A tyrosine on one of the helices of the target, a CdiI immunity protein domain-containing protein, stood out in this site: both CDR1 and CDR3 of the starting nanobody (VHH) rested against it, while CDR2 covered a neighbouring patch of polar and aliphatic residues. All structures and outcomes here were computed, and none was confirmed by experiment.

Target sequence: MDQSHLDVRLPPLWEEHRQAPFPGRFRGVNIAGVELILLDSYVAGLALSELSGGLDDDDIPTLWACITDLDKILPLIGDEYCRSYYARLRAIAGFIARGYLPSAI

Starting nanobody: QVQLVESGGGMVQPGGSLRLSCAASGFTFSNHIMSWVRRAPGKGPEWVSVIDNIYGYTSYADSVEGRFTISRDNAKNTLYLQMNSLKPEDTALYYCARRKYYSGPNGFNYWGQGTQVTVSS

Predicted starting complex, target first:
């Protein structure tokens, strides 16, 4: 089945993320009201849904909320590995989002 | 169509144990964070526990931590709650819920019908 919404950069970046260890010291850590491991899990679920046929209507608001939180917390992460881990997660969310942007001209 | 069907509730004495199950269908269970929520008589919903879909991360309300264990079997599309050292305060209707990212206890997308747990002597 053709997945015309799928950004072709998503599958390789998701595979890289899937193999990267979660930054263990940040398990259960909350930054600015955001529980880091759950944010990771939400975006991971969105990536899996996109790769398997696309997001449903309930997932689209979740995607945008995750992006907002990623943009909020990234400048607050001091640990270099954790920051790069969440920066990759933000890029993944961005590639998913490209399939759901309003059409321009 | 999304369905969540809870089971395993019943009557038990204080100090007893129960294991709740939730059969999920109509969505890709393994892609979703899942939660247990309870509603005690005359009270609003109270979040009990969450389990993620990827890392085996679990978290619990303070009132149940150390006594309850959430788990999932993605191959069977089933969520579980092992409840040990039960107290009368745990008496409630227990719901399996698909967790919505931003909505707190009231924001779950889909709920089952619940399974009743009654702890009394």
């Amino acid at each position: 089945m053709d997945q015309s919404h799928l950004d072709v950069r998503l599958p390789p970046l998701w595979e890289e993320h899937r193999q990267a260890p979660f930054p263990g010291r940040f398990r259960g850590v909350n930054i600015a009201g955001v529980e880091l491991i759950l944010l990771d899990s939400y975006v991971a679920g969105l990536a899996l849904s996109e790769l398997s046929g696309g997001l449903d209507d309930d997932d689209i608001p979740t995607l945008w909320a995750c992006i907002t939180d990623l943009d909020k917390i990234l400048p607050l992460i001091g640990d270099e590995y954790c920051r790069s881990y969440y920066a990759r997660l933000r890029a993944i969310a961005g590639f998913i989002a490209r399939g759901y942007l309003p059409s321009a001209i | 169509q999304v369905q969540l069907v809870e089971s395993g509730g019943g009557m038990v004495q204080p100090g007893g144990s129960l294991r709740l199950s939730c059969a999920a269908s109509g969505f890709t269970f393994s892609n979703h964070i899942m939660s247990w929520v309870r509603r005690a008589p005359g009270k609003g919903p109270e979040w009990v526990s969450v389990i993620d879909n990827i890392y085996g991360y679990t978290s619990y309300a303070d009132s149940v931590e150390g006594r309850f264990t959430i788990s999932r079997d993605n191959a069977k599309n089933t969520l579980y709650l092992q409840m040990n050292s039960l107290k009368p305060e745990d008496t409630a209707l227990y719901y399996c819920a698909r967790r919505k990212y931003y909505s707190g206890p009231n924001g779950f997308n889909y709920w089952g019908q619940g399974t009743q747990v009654t702890v009394s002597s």

Numbering runs sequentially along each chain and follows no antibody scheme. Every edit was made in the binder, and each design was compared with the parent sequence, meaning the best one up to that point.

## Design 1: Tyr55Phe

Tyr55Phe in CDR2 left predicted binding about the same. The tyrosine had hydrogen bonded to target Asp40 and Tyr85. Phenylalanine lost those bonds but lay against target Phe22, Ile37 and Asp40, so ring packing may have compensated for the missing hydroxyl. The parent sequence kept Tyr55.

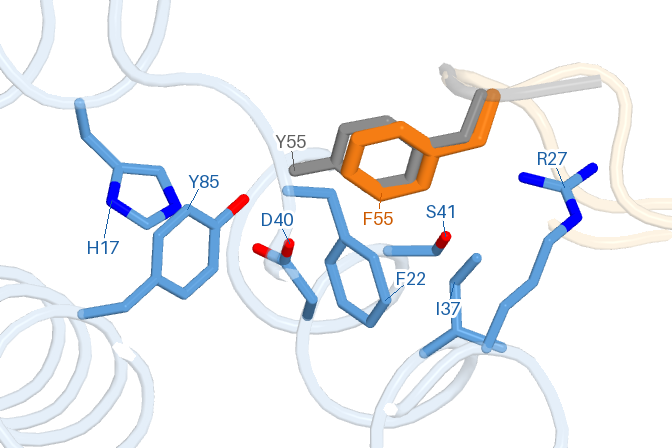
Tyr55Phe near target Phe22, Ile37, Asp40 and Tyr85, with the old side chain in gray, the new one in orange and target residues in blue. In every panel, a dashed line is a polar contact in that particular model; some don't hold up in repeat predictions, and the text doesn't count them.

## Design 2: Ile33Val

Ile33Val in CDR1 outperformed the parent sequence in silico and was carried forward. Isoleucine had touched target Ser41 and Tyr42, whereas valine, one carbon smaller, touched only Tyr42. Elsewhere, binder Tyr110 gained packing against target Asp58. The smaller side chain may have let the loops settle more comfortably on the helix.

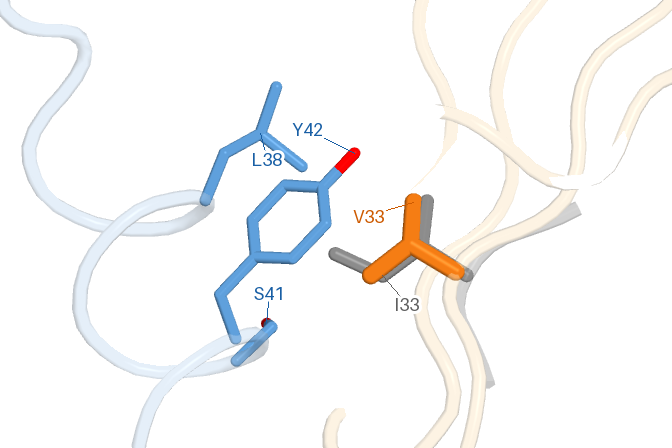
Ile33Val beside target Leu38, Ser41 and Tyr42.

## Design 3: Val33Leu + Tyr57Glu

With Val33Leu + Tyr57Glu, predicted binding was far weaker, and the nanobody could not be placed reliably. In the parent sequence, Val33 met target Tyr42, while Tyr57 in CDR2 covered target Gly28, Glu35, Ile37 and Leu38 and hydrogen bonded to Glu35. Glutamate would remove that aromatic cover and bring two acids together, but the leucine could also have contributed.

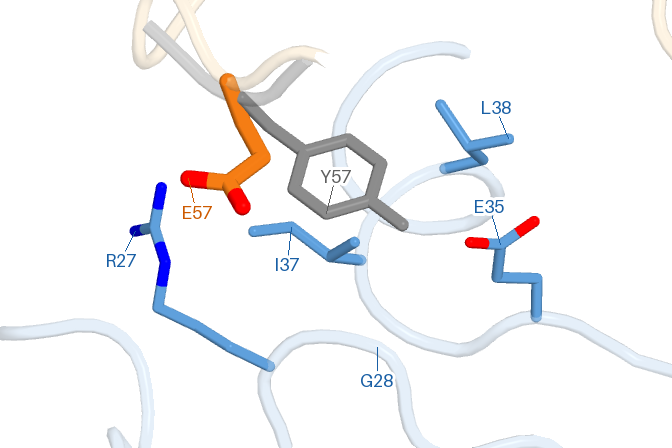
Tyr57Glu laid onto the parent's pose, with target Gly28, Glu35, Ile37 and Leu38.

## Design 4: Tyr110Val

Tyr110Val in CDR3 performed on a par with the parent sequence in silico and was not kept. Tyrosine had both packed against and hydrogen bonded to target Asp58, while valine made no consistent contact. That interaction apparently added little in this background.

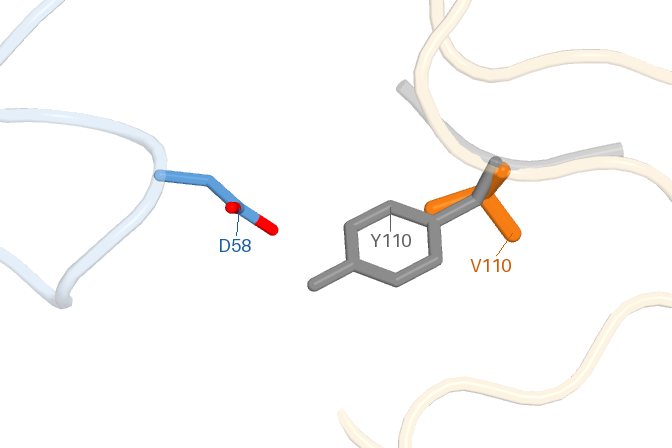
Tyr110Val next to target Asp58.

## Design 5: Asn31Thr

Asn31Thr in CDR1 underperformed in silico. The asparagine's hydrogen bond to target Ser49 gave way to threonine packing against target Gly45, and binder Asn53 picked up a bond to the backbone of target Ser41. The shorter, branched threonine probably could not reach the serine that the amide had used.

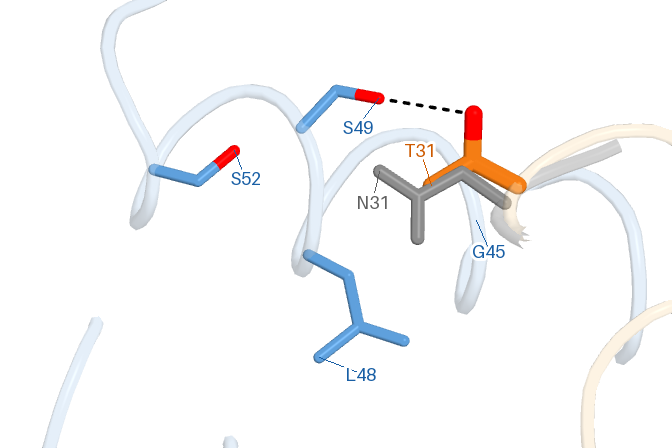
Asn31Thr with target Gly45, Leu48, Ser49 and Ser52.

## Design 6: Asn31Arg

Asn31Arg made no appreciable difference to predicted binding, so Asn31 stayed. Arginine also gave up the bond to target Ser49, but it lay along target Leu48 and hydrogen bonded to target Ser52. Set beside the threonine result, this suggested that reaching either serine was enough.

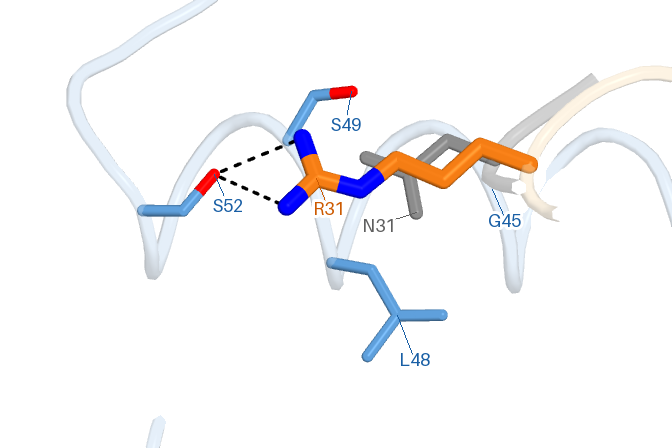
Asn31Arg alongside target Leu48, Ser49 and Ser52.

## Design 7: Ile54Gly

Ile54Gly in CDR2 underperformed by a wide margin in silico, leaving no dependable model of the complex. Isoleucine had sat against target Ala44, whose small methyl group leaves room for a hydrophobic partner. Glycine would empty that space and make the loop more flexible, and either effect could have mattered.

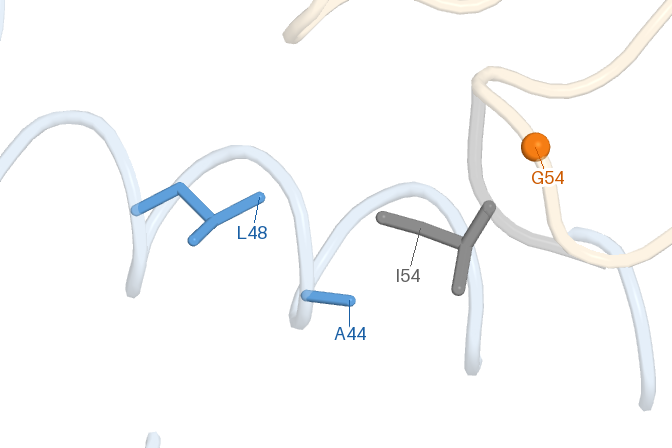
Ile54Gly laid onto the parent's pose, near target Ala44 and Leu48.

## Design 8: Asn53Ser + Tyr57Gln

The CDR2 pair Asn53Ser + Tyr57Gln gave much weaker predicted binding, with no trustworthy placement on the target. Asn53 had only grazed target Ser41 and Gly45, whereas Tyr57 had spread over the patch around target Ile37 and Leu38. The lost ring looked the likelier cause, although this design did not separate the edits.

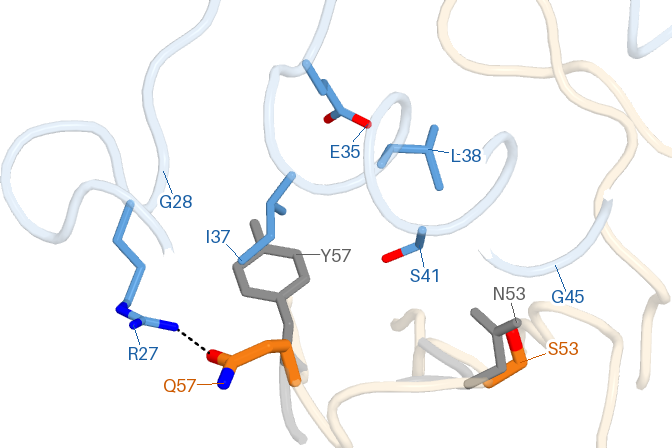
Asn53Ser + Tyr57Gln with target Glu35, Ile37, Leu38, Ser41 and Gly45.

## Design 9: Asp52Pro

Predicted binding was far weaker after Asp52Pro in CDR2, and the binding geometry became uncertain. The aspartate had nestled against target Ser41 and hydrogen bonded to it. Proline's side chain cannot make that bond, and its ring restricts the backbone, which may also have reshaped the loop.

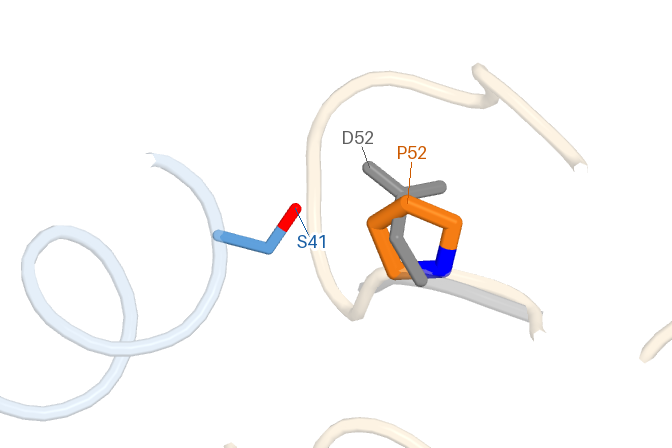
Asp52Pro beside target Ser41.

## Design 10: Tyr57Leu

Tyr57Leu heavily underperformed the parent sequence in silico. No reliable complex emerged, so an edit at this position alone was enough to upset the prediction. Leucine might seem a reasonable match for target Ile37 and Leu38, but it lacks tyrosine's flat face and cannot hydrogen bond to target Glu35. Hydrophobicity alone appeared insufficient.

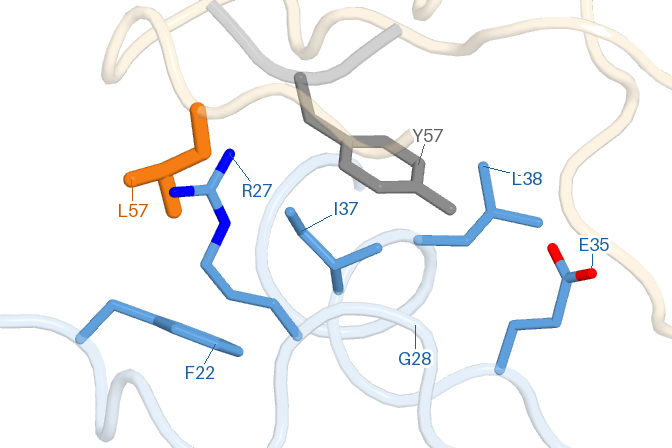
Tyr57Leu among target Phe22, Gly28, Glu35, Ile37 and Leu38.

## Design 11: Tyr57Asp

Tyr57Asp made predicted binding much weaker and left the nanobody's position unresolved. Aspartate was probably too short to span the surface that tyrosine had covered. It would also put a negative charge near target Glu35 and against the nonpolar Ile37 and Leu38.

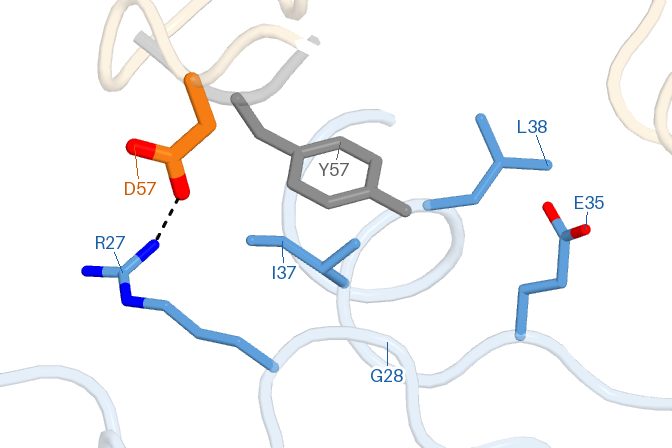
Tyr57Asp near target Arg27, Gly28, Glu35, Ile37 and Leu38.

## Design 12: Asp52Thr + Asn53Ser

Asp52Thr + Asn53Ser greatly underperformed in silico, without a convincing bound arrangement. Threonine can form hydrogen bonds, but its shape and neutral hydroxyl may not have reproduced the aspartate's contact with target Ser41. Asn53Ser was never tested alone, so its share of the loss remained unknown.

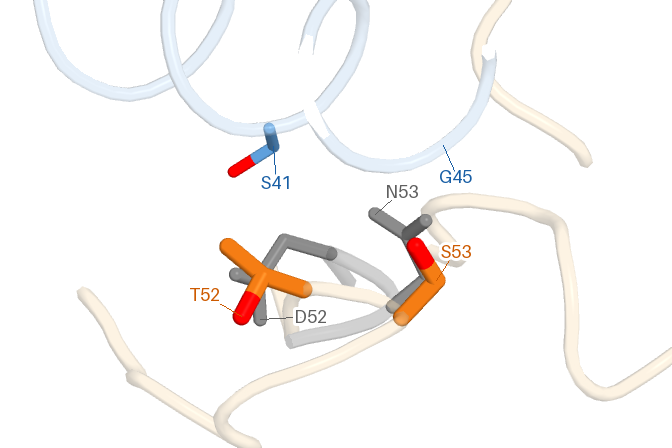
Asp52Thr + Asn53Ser next to target Ser41 and Gly45.

## Design 13: Asp52Asn

For Asp52Asn, predicted binding was far weaker, and the complex was too uncertain to interpret. Asparagine nearly matches aspartate in size but replaces the charged carboxylate with a neutral amide. The carboxylate may have been needed as a strong acceptor for target Ser41, or to organize CDR2 itself. Either reading also fitted the proline and threonine designs.

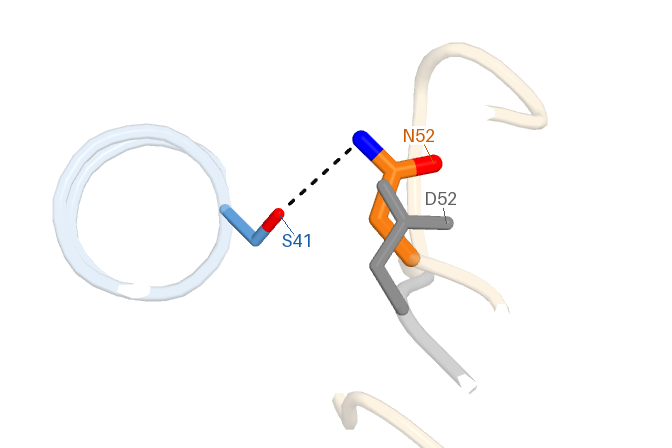
Asp52Asn with target Ser41.

## Design 14: Ile54Tyr

Ile54Tyr underperformed in silico, though less severely than glycine had. Tyrosine kept the contact with target Ala44 and reached target Trp14, while binder Asn53 gained a hydrogen bond to the backbone of target Ser41. These added contacts did not explain the decline. A compact aliphatic side chain may simply have fitted better.

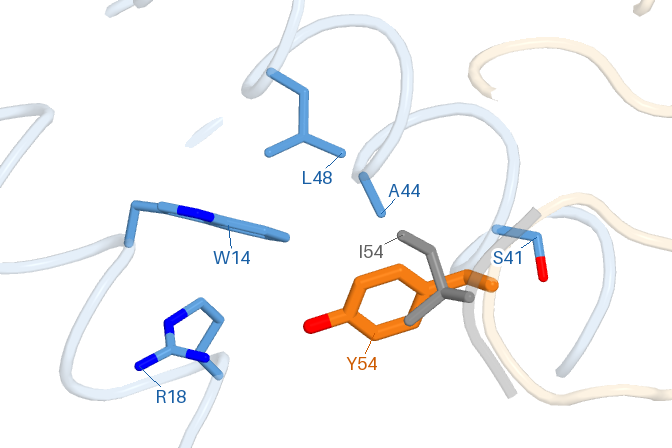
Ile54Tyr near target Trp14, Ser41, Ala44 and Leu48.

## Design 15: Val33Trp

Val33Trp led to weaker predicted binding. Where valine had touched only target Tyr42, tryptophan also reached Ile37 and Leu38, hydrogen bonded to Ser41 and bonded through its backbone to Tyr42. Binder Thr28, Asn31 and Asn53 gained bonds to target Asp56, Asp59 and the Ser41 backbone, respectively.

However, binder Asp52 lost its bond to target Ser41, and binder Tyr55 lost its contacts with target Ile37 and Tyr85. The bulky indole seemed to have made room for itself at the expense of CDR2.

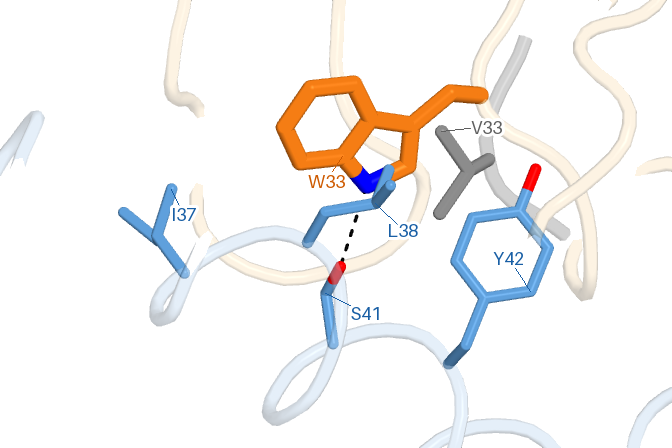
Val33Trp among target Ile37, Leu38, Ser41 and Tyr42.

## Design 16: Tyr57Trp

The Tyr57Trp design underperformed sharply in silico and could not be positioned with confidence. Tryptophan is aromatic and can donate a hydrogen bond, but it is wider than tyrosine and its donor points elsewhere. It perhaps could not both lie on target Ile37 and Leu38 and reach Glu35. The parent sequence still carried only Ile33Val.

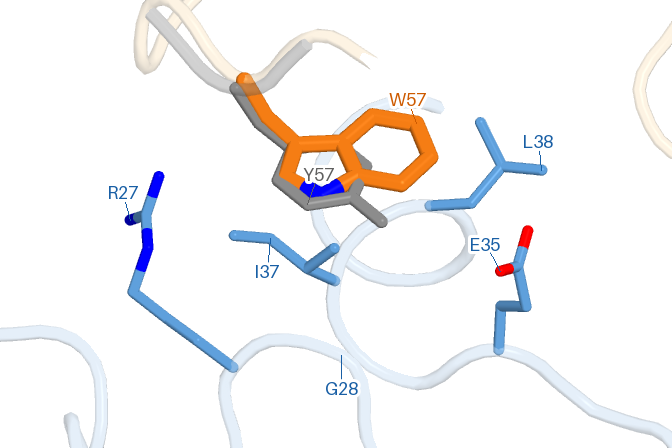
Tyr57Trp beside target Gly28, Glu35, Ile37 and Leu38.

## Design 17: Lys100Leu + Asn109Ser

With Lys100Leu + Asn109Ser in CDR3, predicted binding was stronger, and both edits entered the parent sequence. Lysine had only brushed target Tyr42, whereas leucine packed against target Asp58. Asn109 had been marginally in contact with that aspartate, and serine made no stable contact in this model. Binder Tyr55 and Tyr102 also gained packing against target Phe22 and Pro61, respectively. The loop may have seated more closely, but neither edit could be credited alone.

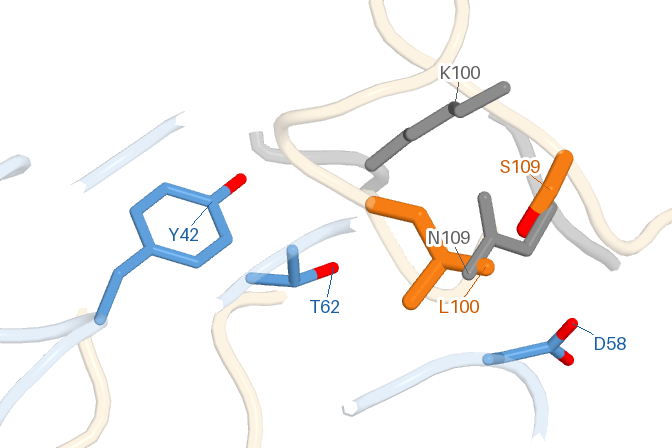
Lys100Leu + Asn109Ser with target Tyr42, Asp58 and Thr62.

## Design 18: Arg99Asp

Arg99Asp in CDR3 outperformed the updated parent sequence in silico and was kept. Arginine had engaged target Tyr42 only through its backbone. Aspartate retained that bond, added a side-chain hydrogen bond and packed against the tyrosine, while the backbone of binder Leu100 gained a bond to target Thr62. A short carboxylate is a good acceptor for a phenolic hydroxyl, which plausibly explained why an acid suited this spot in an already acidic site.

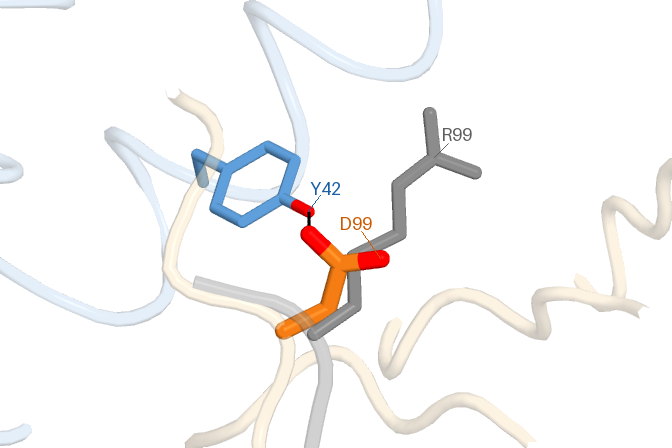
Arg99Asp next to target Tyr42.

## The best design and what the target favored

The best design combined Ile33Val + Arg99Asp + Lys100Leu + Asn109Ser. Its predicted binding was far stronger than that of the starting nanobody, and its interface was modelled with confidence.

Final sequence: QVQLVESGGGMVQPGGSLRLSCAASGFTFSNHVMSWVRRAPGKGPEWVSVIDNIYGYTSYADSVEGRFTISRDNAKNTLYLQMNSLKPEDTALYYCARDLYYSGPNGFSYWGQGTQVTVSS

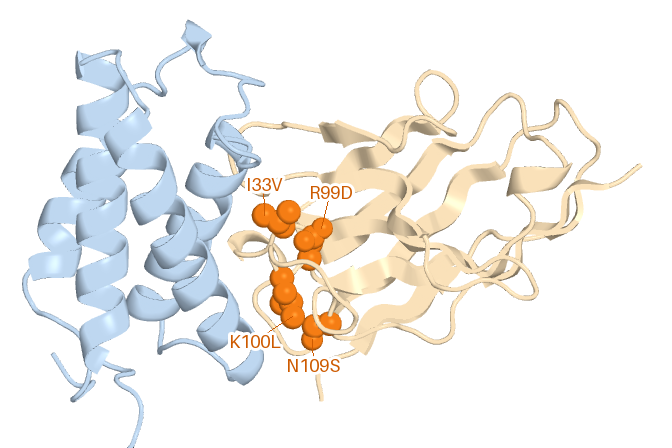
The whole final complex, with the target in pale blue, the binder in pale orange and the side chains that differ from the start as orange spheres.

The predictions were most demanding in CDR2. They favored aspartate at binder position 52 for target Ser41, a compact hydrophobic side chain at 54 over target Ala44, and tyrosine at 57 across target Glu35, Ile37 and Leu38. Position 55 accepted either tyrosine or phenylalanine.

Around target Tyr42, they favored a small valine at binder position 33 and a short hydrogen bond acceptor at 99, with Leu100 and Ser109 supported only as a pair. In the final model, binder Ser109 hydrogen bonded to target Asp58, and binder Arg98 formed salt bridges with target Asp56 and Asp59. Binder Tyr101 lay among target Leu39, Tyr42, Ala65 and Cys66 and bonded to Asp69, while binder Tyr102 covered target Pro61 and Ala65. Arg98, Tyr101 and Tyr102 were never edited, so their importance rested on contacts alone. There was more freedom at binder position 110, which tolerated valine, and at 31, where a polar side chain able to reach a target serine seemed sufficient.

The predictions disfavored replacing binder Asp52 or Tyr57 even with close chemical relatives, putting glycine or tyrosine at 54, threonine at 31, or tryptophan at 33. Larger side chains at 33 and 54 reached more of the target yet gave weaker predicted binding, so the models favored preserving the CDR2 fit while refining the contacts around it.